The target is a DUF86 domain-containing protein from Bacillota.

Target sequence: MVEKYLEVIQNIFPLLSTIEEGFYHVKKQLSELRYEEAFILLQDIMIGIASVESAIESMKSELPESDIAIFAEILKRTMSNIVSSYEQKREINLEKQVGEDILPVFKMWKQELEKTLKPYIIS

Starting nanobody, numbered sequentially along its chain: QVQLQESGGGLVQPGGSLRLSCAASGFTDSIKNYRWYRQAPGEEREFVAFILVETNITNYADSVKGRFTISRDNGKNTLYLQMNSLKPEDTAVYFCVARDSDGDFSWGQGTQVTVSS

Here is the predicted structure of the unmutated complex.
Amino acid sequence: MVEKYLEVIQNIFPLLSTIEEGFYHVKKQLSELRYEEAFILLQDIMIGIASVESAIESMKSELPESDIAIFAEILKRTMSNIVSSYEQKREINLEKQVGEDILPVFKMWKQELEKTLKPYIIS
Amino acid sequence: QVQLQESGGGLVQPGGSLRLSCAASGFTDSIKNYRWYRQAPGEEREFVAFILVETNITNYADSVKGRFTISRDNGKNTLYLQMNSLKPEDTAVYFCVARDSDGDFSWGQGTQVTVSS
């Protein structure tokens, strides 16, 4: 029963950790004014986030009520804003947007996912 | 335990404004986020607005975006919903909701908002 989702959940947790590490790398690159490299990494992170969302969708109907969807919506909005800033050549704003807008919401999303999914892998 | 008490509901004409308040008491230090929900007769509860305690980041339902504002009193455990440009479809019972660090939801009893057509 719980075994049905174990493989999916086991793939999600390492990916979340990799994405978080990626955000810290992005911040470092931005602090070093490496905007193009940072934006390429941000695009890879966006793909990773989409992969987590896709995996969650497969088990959505069996999960308890949670804030996963609310945090995901906020996260998508904050990431859309940073893409817009980059396209408008407002690179000086990017580090602050990552540190103050995106990363805190990502951490809450990750924590919510781990809290909601953890009971399905601990027995 | 967290207890929530809404106030500020009432009767208002279309285009009018109301400000809802929600007083939180009890173990409020554990609250991670607040939200407003509403429920019209015969309908399911509908999400309205959300605020994170740590960062004050907010989120709104599309139906209220640009008209409603969720906020908090920094020195008090009081949540607000400023409702502007009210429409008949905003008529509902409005619930204040809190979620704590354990993931538990606390619901108020609701306050009635009626927008006459």

All structures and mutation effects here are computed predictions, not measurements.

Does making R35I in the binder's CDR1 and D102R in its CDR3 damage binding? The starting nanobody, our template, has no reliable placement on the target, so neither old residue has known contacts. Predicted binding does suffer. The variant trades one charge for a hydrophobic side chain and reverses another, but it can't be placed either, so no contact explains the loss.

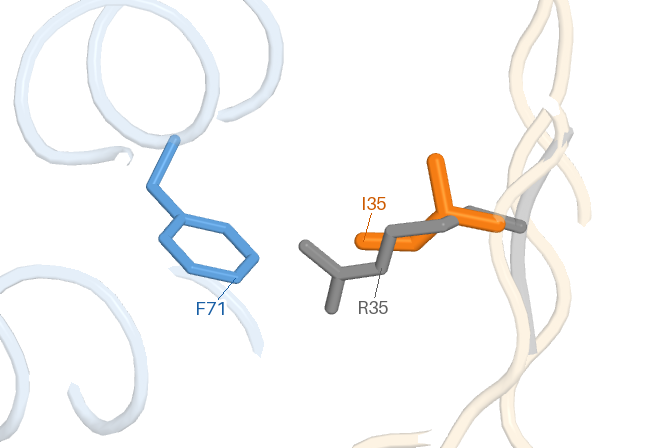
R35I near target F71, with the old binder laid onto the new pose; close-ups show the old side chain in gray, the new one in orange and target residues in blue. Dashes in these pictures mark polar contacts in a single prediction; the description keeps to bonds found in a majority of the models.

Are F50Y and L52F, at two hydrophobic CDR2 positions with unknown partners, deleterious to binding? Yes, they are predicted to be, and the template stays. The pose is still uncertain. Both mutations add bulk, a hydroxyl at 50 and a ring at 52, so crowding is one possible cause.

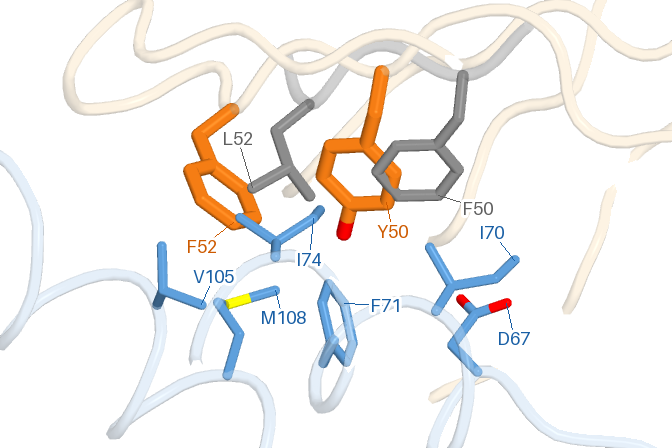
F50Y and L52F with target D67, I70, F71, I74, V105 and M108.

How do N33Q in CDR1 and I57Y in CDR2, where the old contacts are equally unclear, affect the bound state? The modelled complex is destabilised, and neither is kept. One lengthens an amide side chain and the other swaps a branched hydrocarbon for a phenol, but without a dependable pose we can't say which matters.

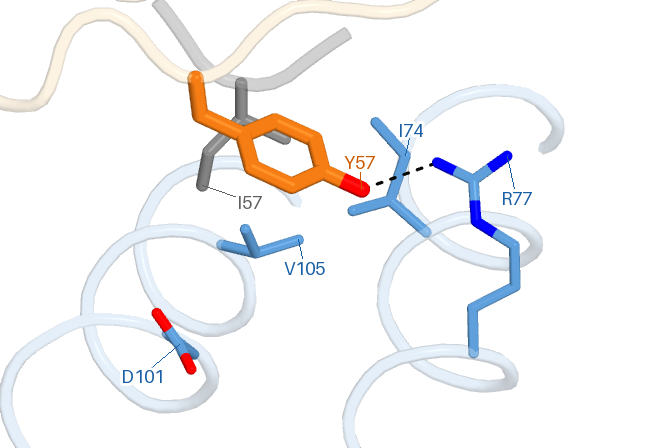
I57Y with target I74, R77, D101 and V105.

Does binding suffer with N33Y in CDR1 and D102N in CDR3, which replace two small polar residues of undetermined role? In the prediction it does, so both are dropped. Adding an aromatic ring and removing a negative charge leaves the binder without a clear docking position.

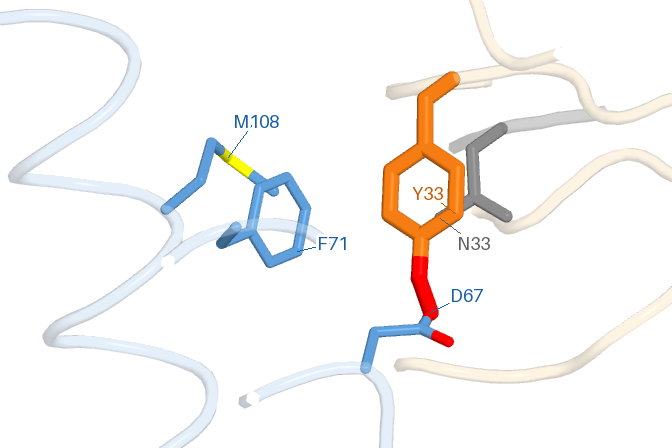
N33Y with target D67, F71 and M108.

Is it harmful to put serine in both CDR2 and CDR3, with L52S and D102S? Neither old side chain has an established partner. Yes, computed binding weakens, and the template stands. Losing leucine's hydrophobic surface could be the cost, though the variant's placement is too doubtful to confirm it.

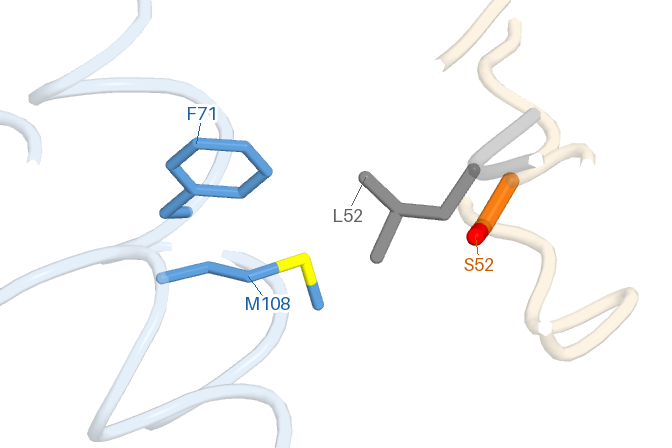
L52S with target F71 and M108.

What happens to the bound state with D102N and G103R, neighbours in a stretch of CDR3 whose contacts are undefined? Its predicted stability is about the same, and the template is retained. Making this loop more positive doesn't settle the pose. D102N also appeared beside N33Y in a variant that fared worse, which suggests that its companion mutation matters.

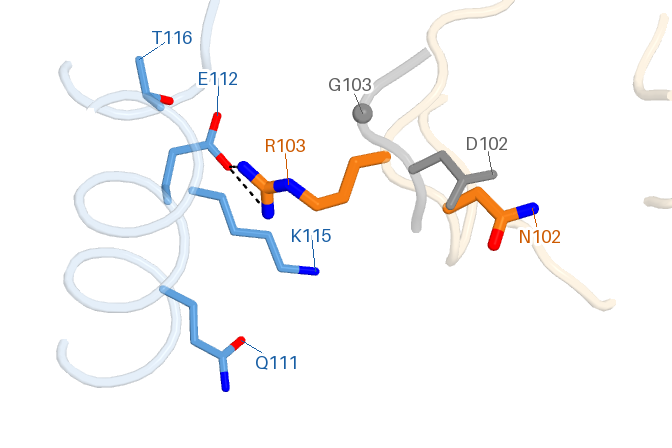
G103R and D102N with target Q111, E112, K115 and T116.

Do D102W and G103Y, aromatic replacements for that same aspartate and glycine, damage binding? They do in the model, and are discarded. Two large rings side by side may be hard for the loop to accommodate, but there is no trustworthy interface to check that against.

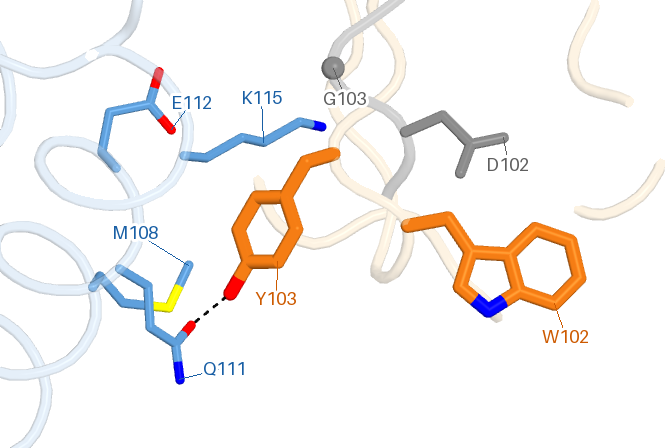
G103Y and D102W with target M108, Q111, E112 and K115.

Is N33G in CDR1 deleterious when paired with L52W in CDR2? What the asparagine and leucine touch is unresolved. Yes, binding is expected to worsen, so the template is unchanged. One position loses its side chain while the other gains the largest available, and the uncertain pose can't separate their effects.

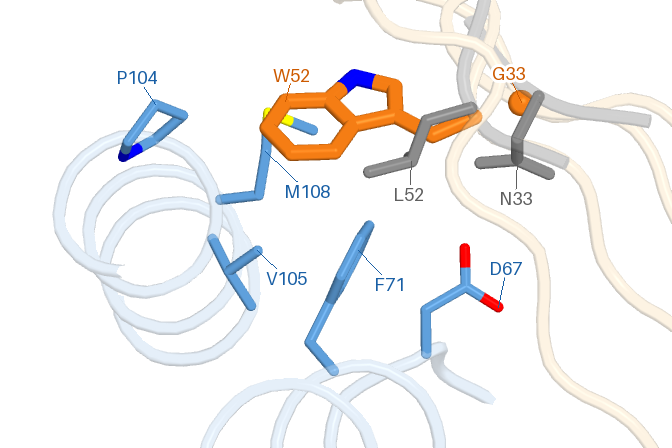
L52W and N33G with target D67, F71, P104, V105 and M108.

How would you characterise the impact of F50E in CDR2 and F105L in CDR3, which remove two rings with no assigned contacts? The predicted bound state is less stable, and both phenylalanines stay. No convincing pose emerges, although a charge at 50 would plausibly be costly if that position needs to be buried.

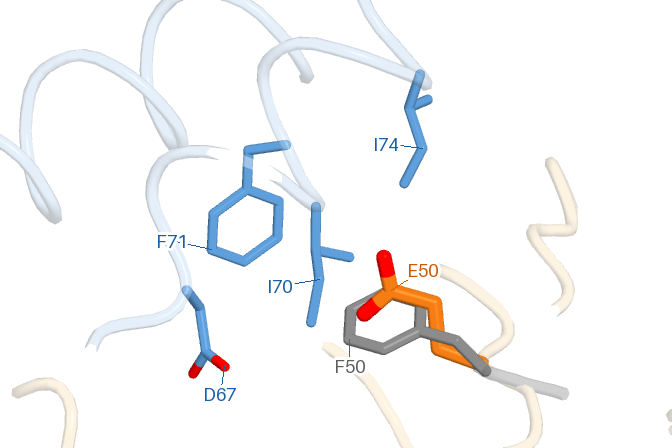
F50E with target D67, I70, F71 and I74.

Does R35I in CDR1 hurt binding when it comes with F50V in CDR2? The template offers no firm contacts for either. Modelled binding does fall, and the pair is set aside with its pose unresolved. Both variants containing R35I have now fared worse, which casts suspicion on it without isolating it.

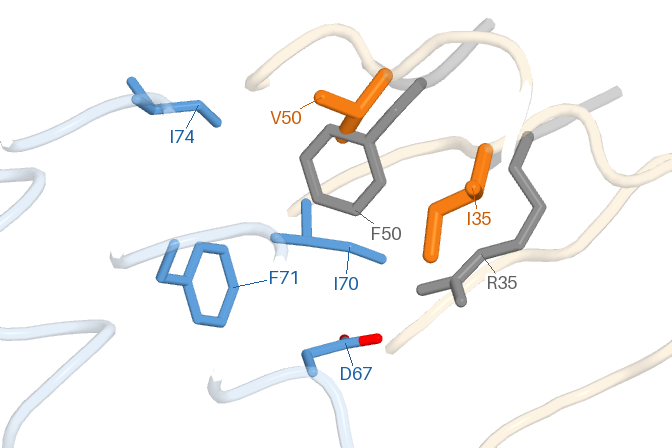
F50V and R35I with target D67, I70, F71 and I74.

Are R35G in CDR1 and E54G in CDR2, which strip away two charged side chains of unknown function, deleterious? Yes, according to the prediction, and neither is carried forward. Glycine can make a chain more flexible and costlier to order on binding, but there are no credible contacts to test that idea.

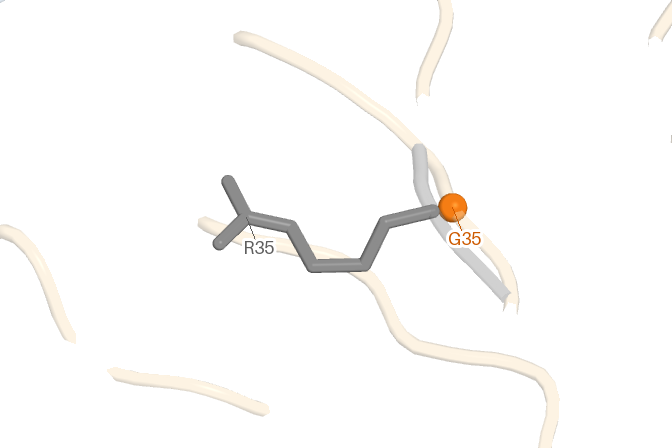
R35G, with the old binder laid onto the new pose and no target residue close enough to draw.

What do L52Q in CDR2 and R99P in CDR3, again at positions with no defined partners, do to the bound state? They destabilise it in the model, so the template holds. Glutamine makes 52 polar, while proline removes a charge and constrains the backbone. Either could be responsible, and the placement remains ambiguous.

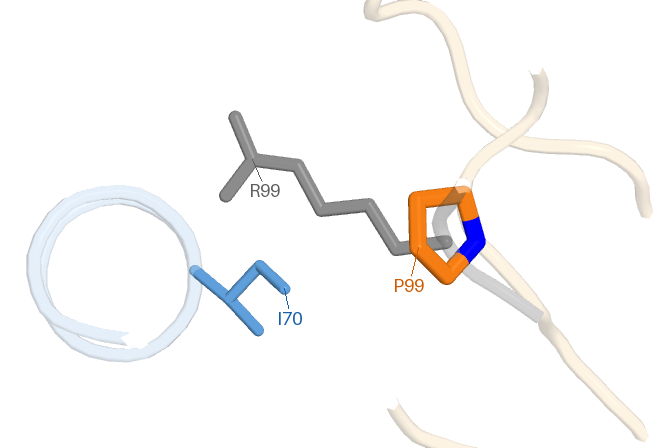
R99P near target I70, with the old binder laid onto the new pose.

Do T55S and N59R damage binding? Both change polar CDR2 residues whose contacts can't be read from the template. They do lower predicted binding, and are left behind. The variant loses a methyl group and gains a long cationic side chain, with no secure pose to explain the result.

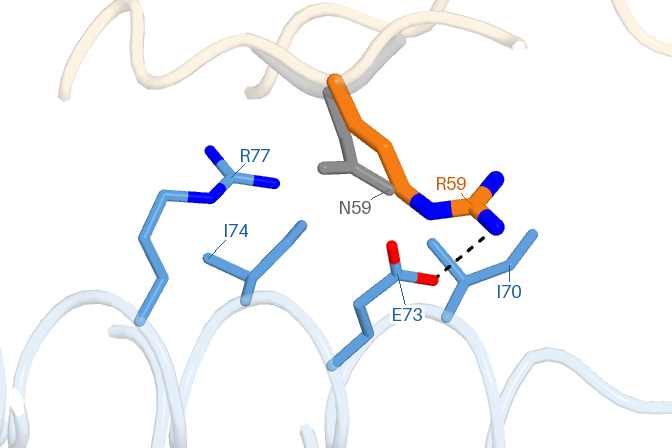
N59R with target I70, E73, I74 and R77.

Is I57V in CDR2 detrimental together with G103T in CDR3? The old residues' partners are unknown here too. Yes, computed binding is worse, and the template remains. Trimming the isoleucine and replacing a flexible glycine with a branched residue gives no well-defined interface, so the cause stays open.

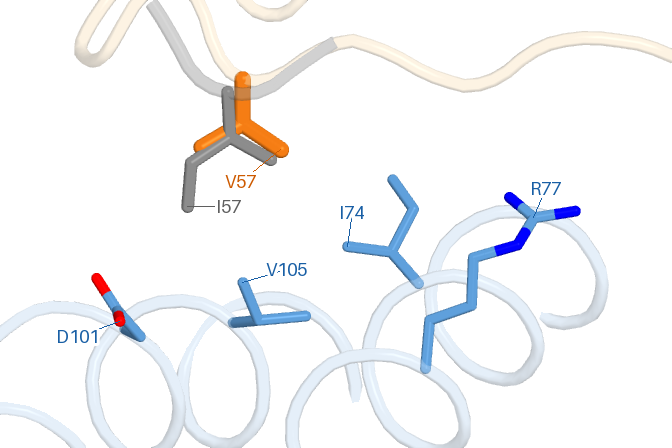
I57V with target I74, R77, D101 and V105.

How does the bound state respond to L52I in CDR2 and G103D in CDR3, where neither old residue has a known contact? It is predicted to be greatly stabilised, and this variant becomes the template.

The binder now has a defined pose. Its I52 rests against target M108, and its D103 lies against target K115 and forms a salt bridge with it. Isoleucine keeps leucine's size and hydrophobicity while moving the branch point, which may suit this helical surface better than the aromatic or polar replacements did. Aspartate offers the lysine a negative charge that arginine, tyrosine and threonine could not. Since the mutations arrive together, neither can take sole credit.

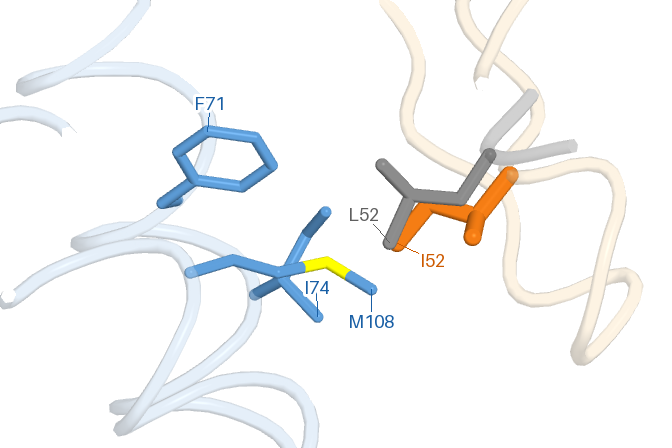
L52I with target F71, I74 and M108.

Do N33H in CDR1 and I57N in CDR2 damage binding? In the new template, N33 only grazes target D67 and F71, while I57 sits against target I74. They don't; predicted binding improves greatly, and both enter the template.

H33 packs against target F71, and N57 keeps the contact with target I74 while adding a hydrogen bond to target D101. Elsewhere, binder I52 now reaches target I74, and binder E54 and T55 meet target P104. Binder N59 loses a hydrogen bond to target R77, but binder D62 is also no longer close to the like-charged target E73. A short amide may suit position 57 because it borders both hydrophobic and acidic residues, though the gain could also come from H33 or the wider adjustment.

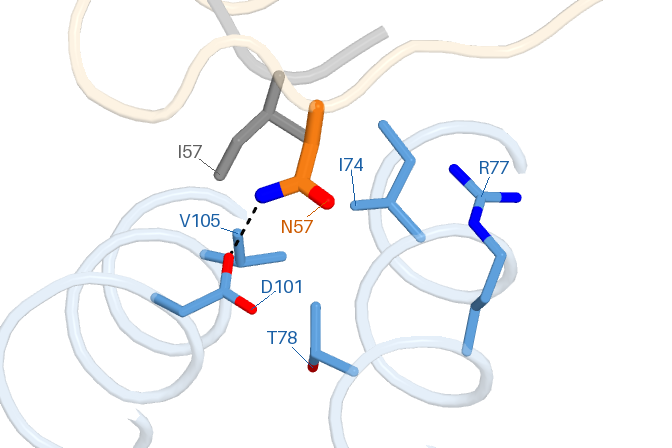
I57N with target I74, R77, T78, D101 and V105.

Is it deleterious to reverse the CDR1 mutation with H33N while adding D104N in CDR3? H33 leans on target F71, and D104 has no consistent contact with the target. No, the pair is predicted to be advantageous, and both are kept.

N33 again just brushes target D67 and F71, N104 has no regular partner either, and binder E54 gains a contact with target M108. The contacts at the mutated positions don't explain the improvement, although removing a charge beside binder D103 might help the loop settle. The result also suggests that histidine was not essential to the previous gain, pointing towards I57N.

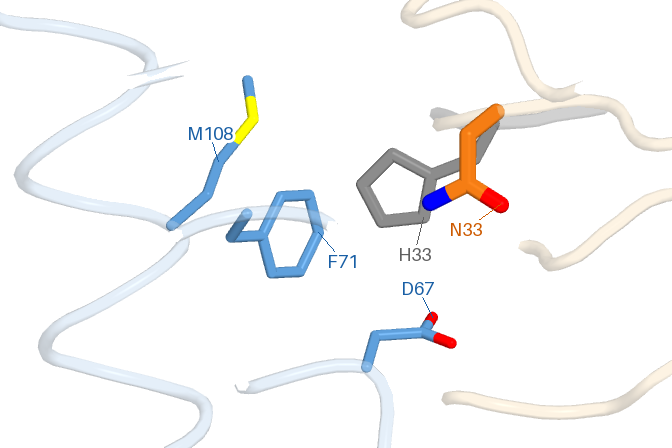
H33N with target D67, F71 and M108.

This last variant is the best overall. It differs from the start by L52I, I57N, G103D and D104N, and has far better predicted binding and a confidently modelled interface.

Final sequence: QVQLQESGGGLVQPGGSLRLSCAASGFTDSIKNYRWYRQAPGEEREFVAFIIVETNNTNYADSVKGRFTISRDNGKNTLYLQMNSLKPEDTAVYFCVARDSDDNFSWGQGTQVTVSS

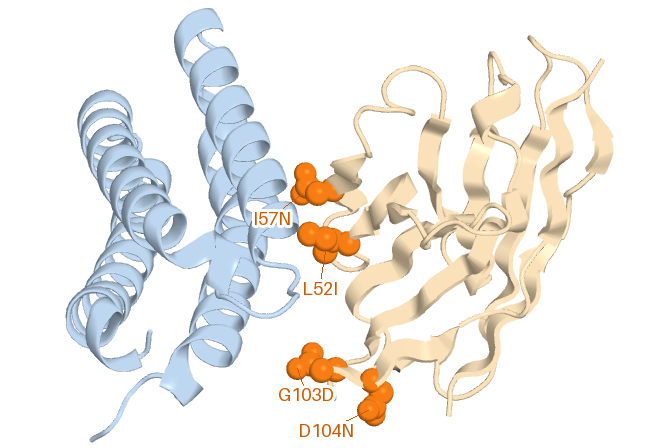
The final complex, with the target in pale blue, the binder in pale orange and side chains that differ from the start as orange spheres.

The predictions favor a binder that covers the target's hydrophobic helical patch, mainly with CDR2. An aromatic F50 lies over target I70, F71 and I74, helped by framework F47 on target I70. A medium-sized aliphatic I52 spans target F71, I74 and M108. Binder E54 and T55 extend the cover to target P104, with E54 also touching target M108.

Around that patch, they favor polar groups with matching partners. Binder N57 and N59 both rest on target I74 while hydrogen bonding to target D101 and E73 respectively, and binder T58 makes a backbone hydrogen bond to target R77. Complementary charges complete the site: binder R35 and R99 pair with target D67, R99 also pairs with target E112, and binder D103 pairs with target K115, perhaps offsetting that lysine's closeness to R99.

The models disfavor variants that replace R35, F50 or R99, put an aromatic or polar residue at binder position 52, or fill 102 and 103 with large rings. Those changes were all tried in pairs on a template with an uncertain pose, so treat them as cautions. The best predicted fit comes from a hydrophobic centre with no added bulk, short amides at its edge, and charges opposite to the target's around the rim.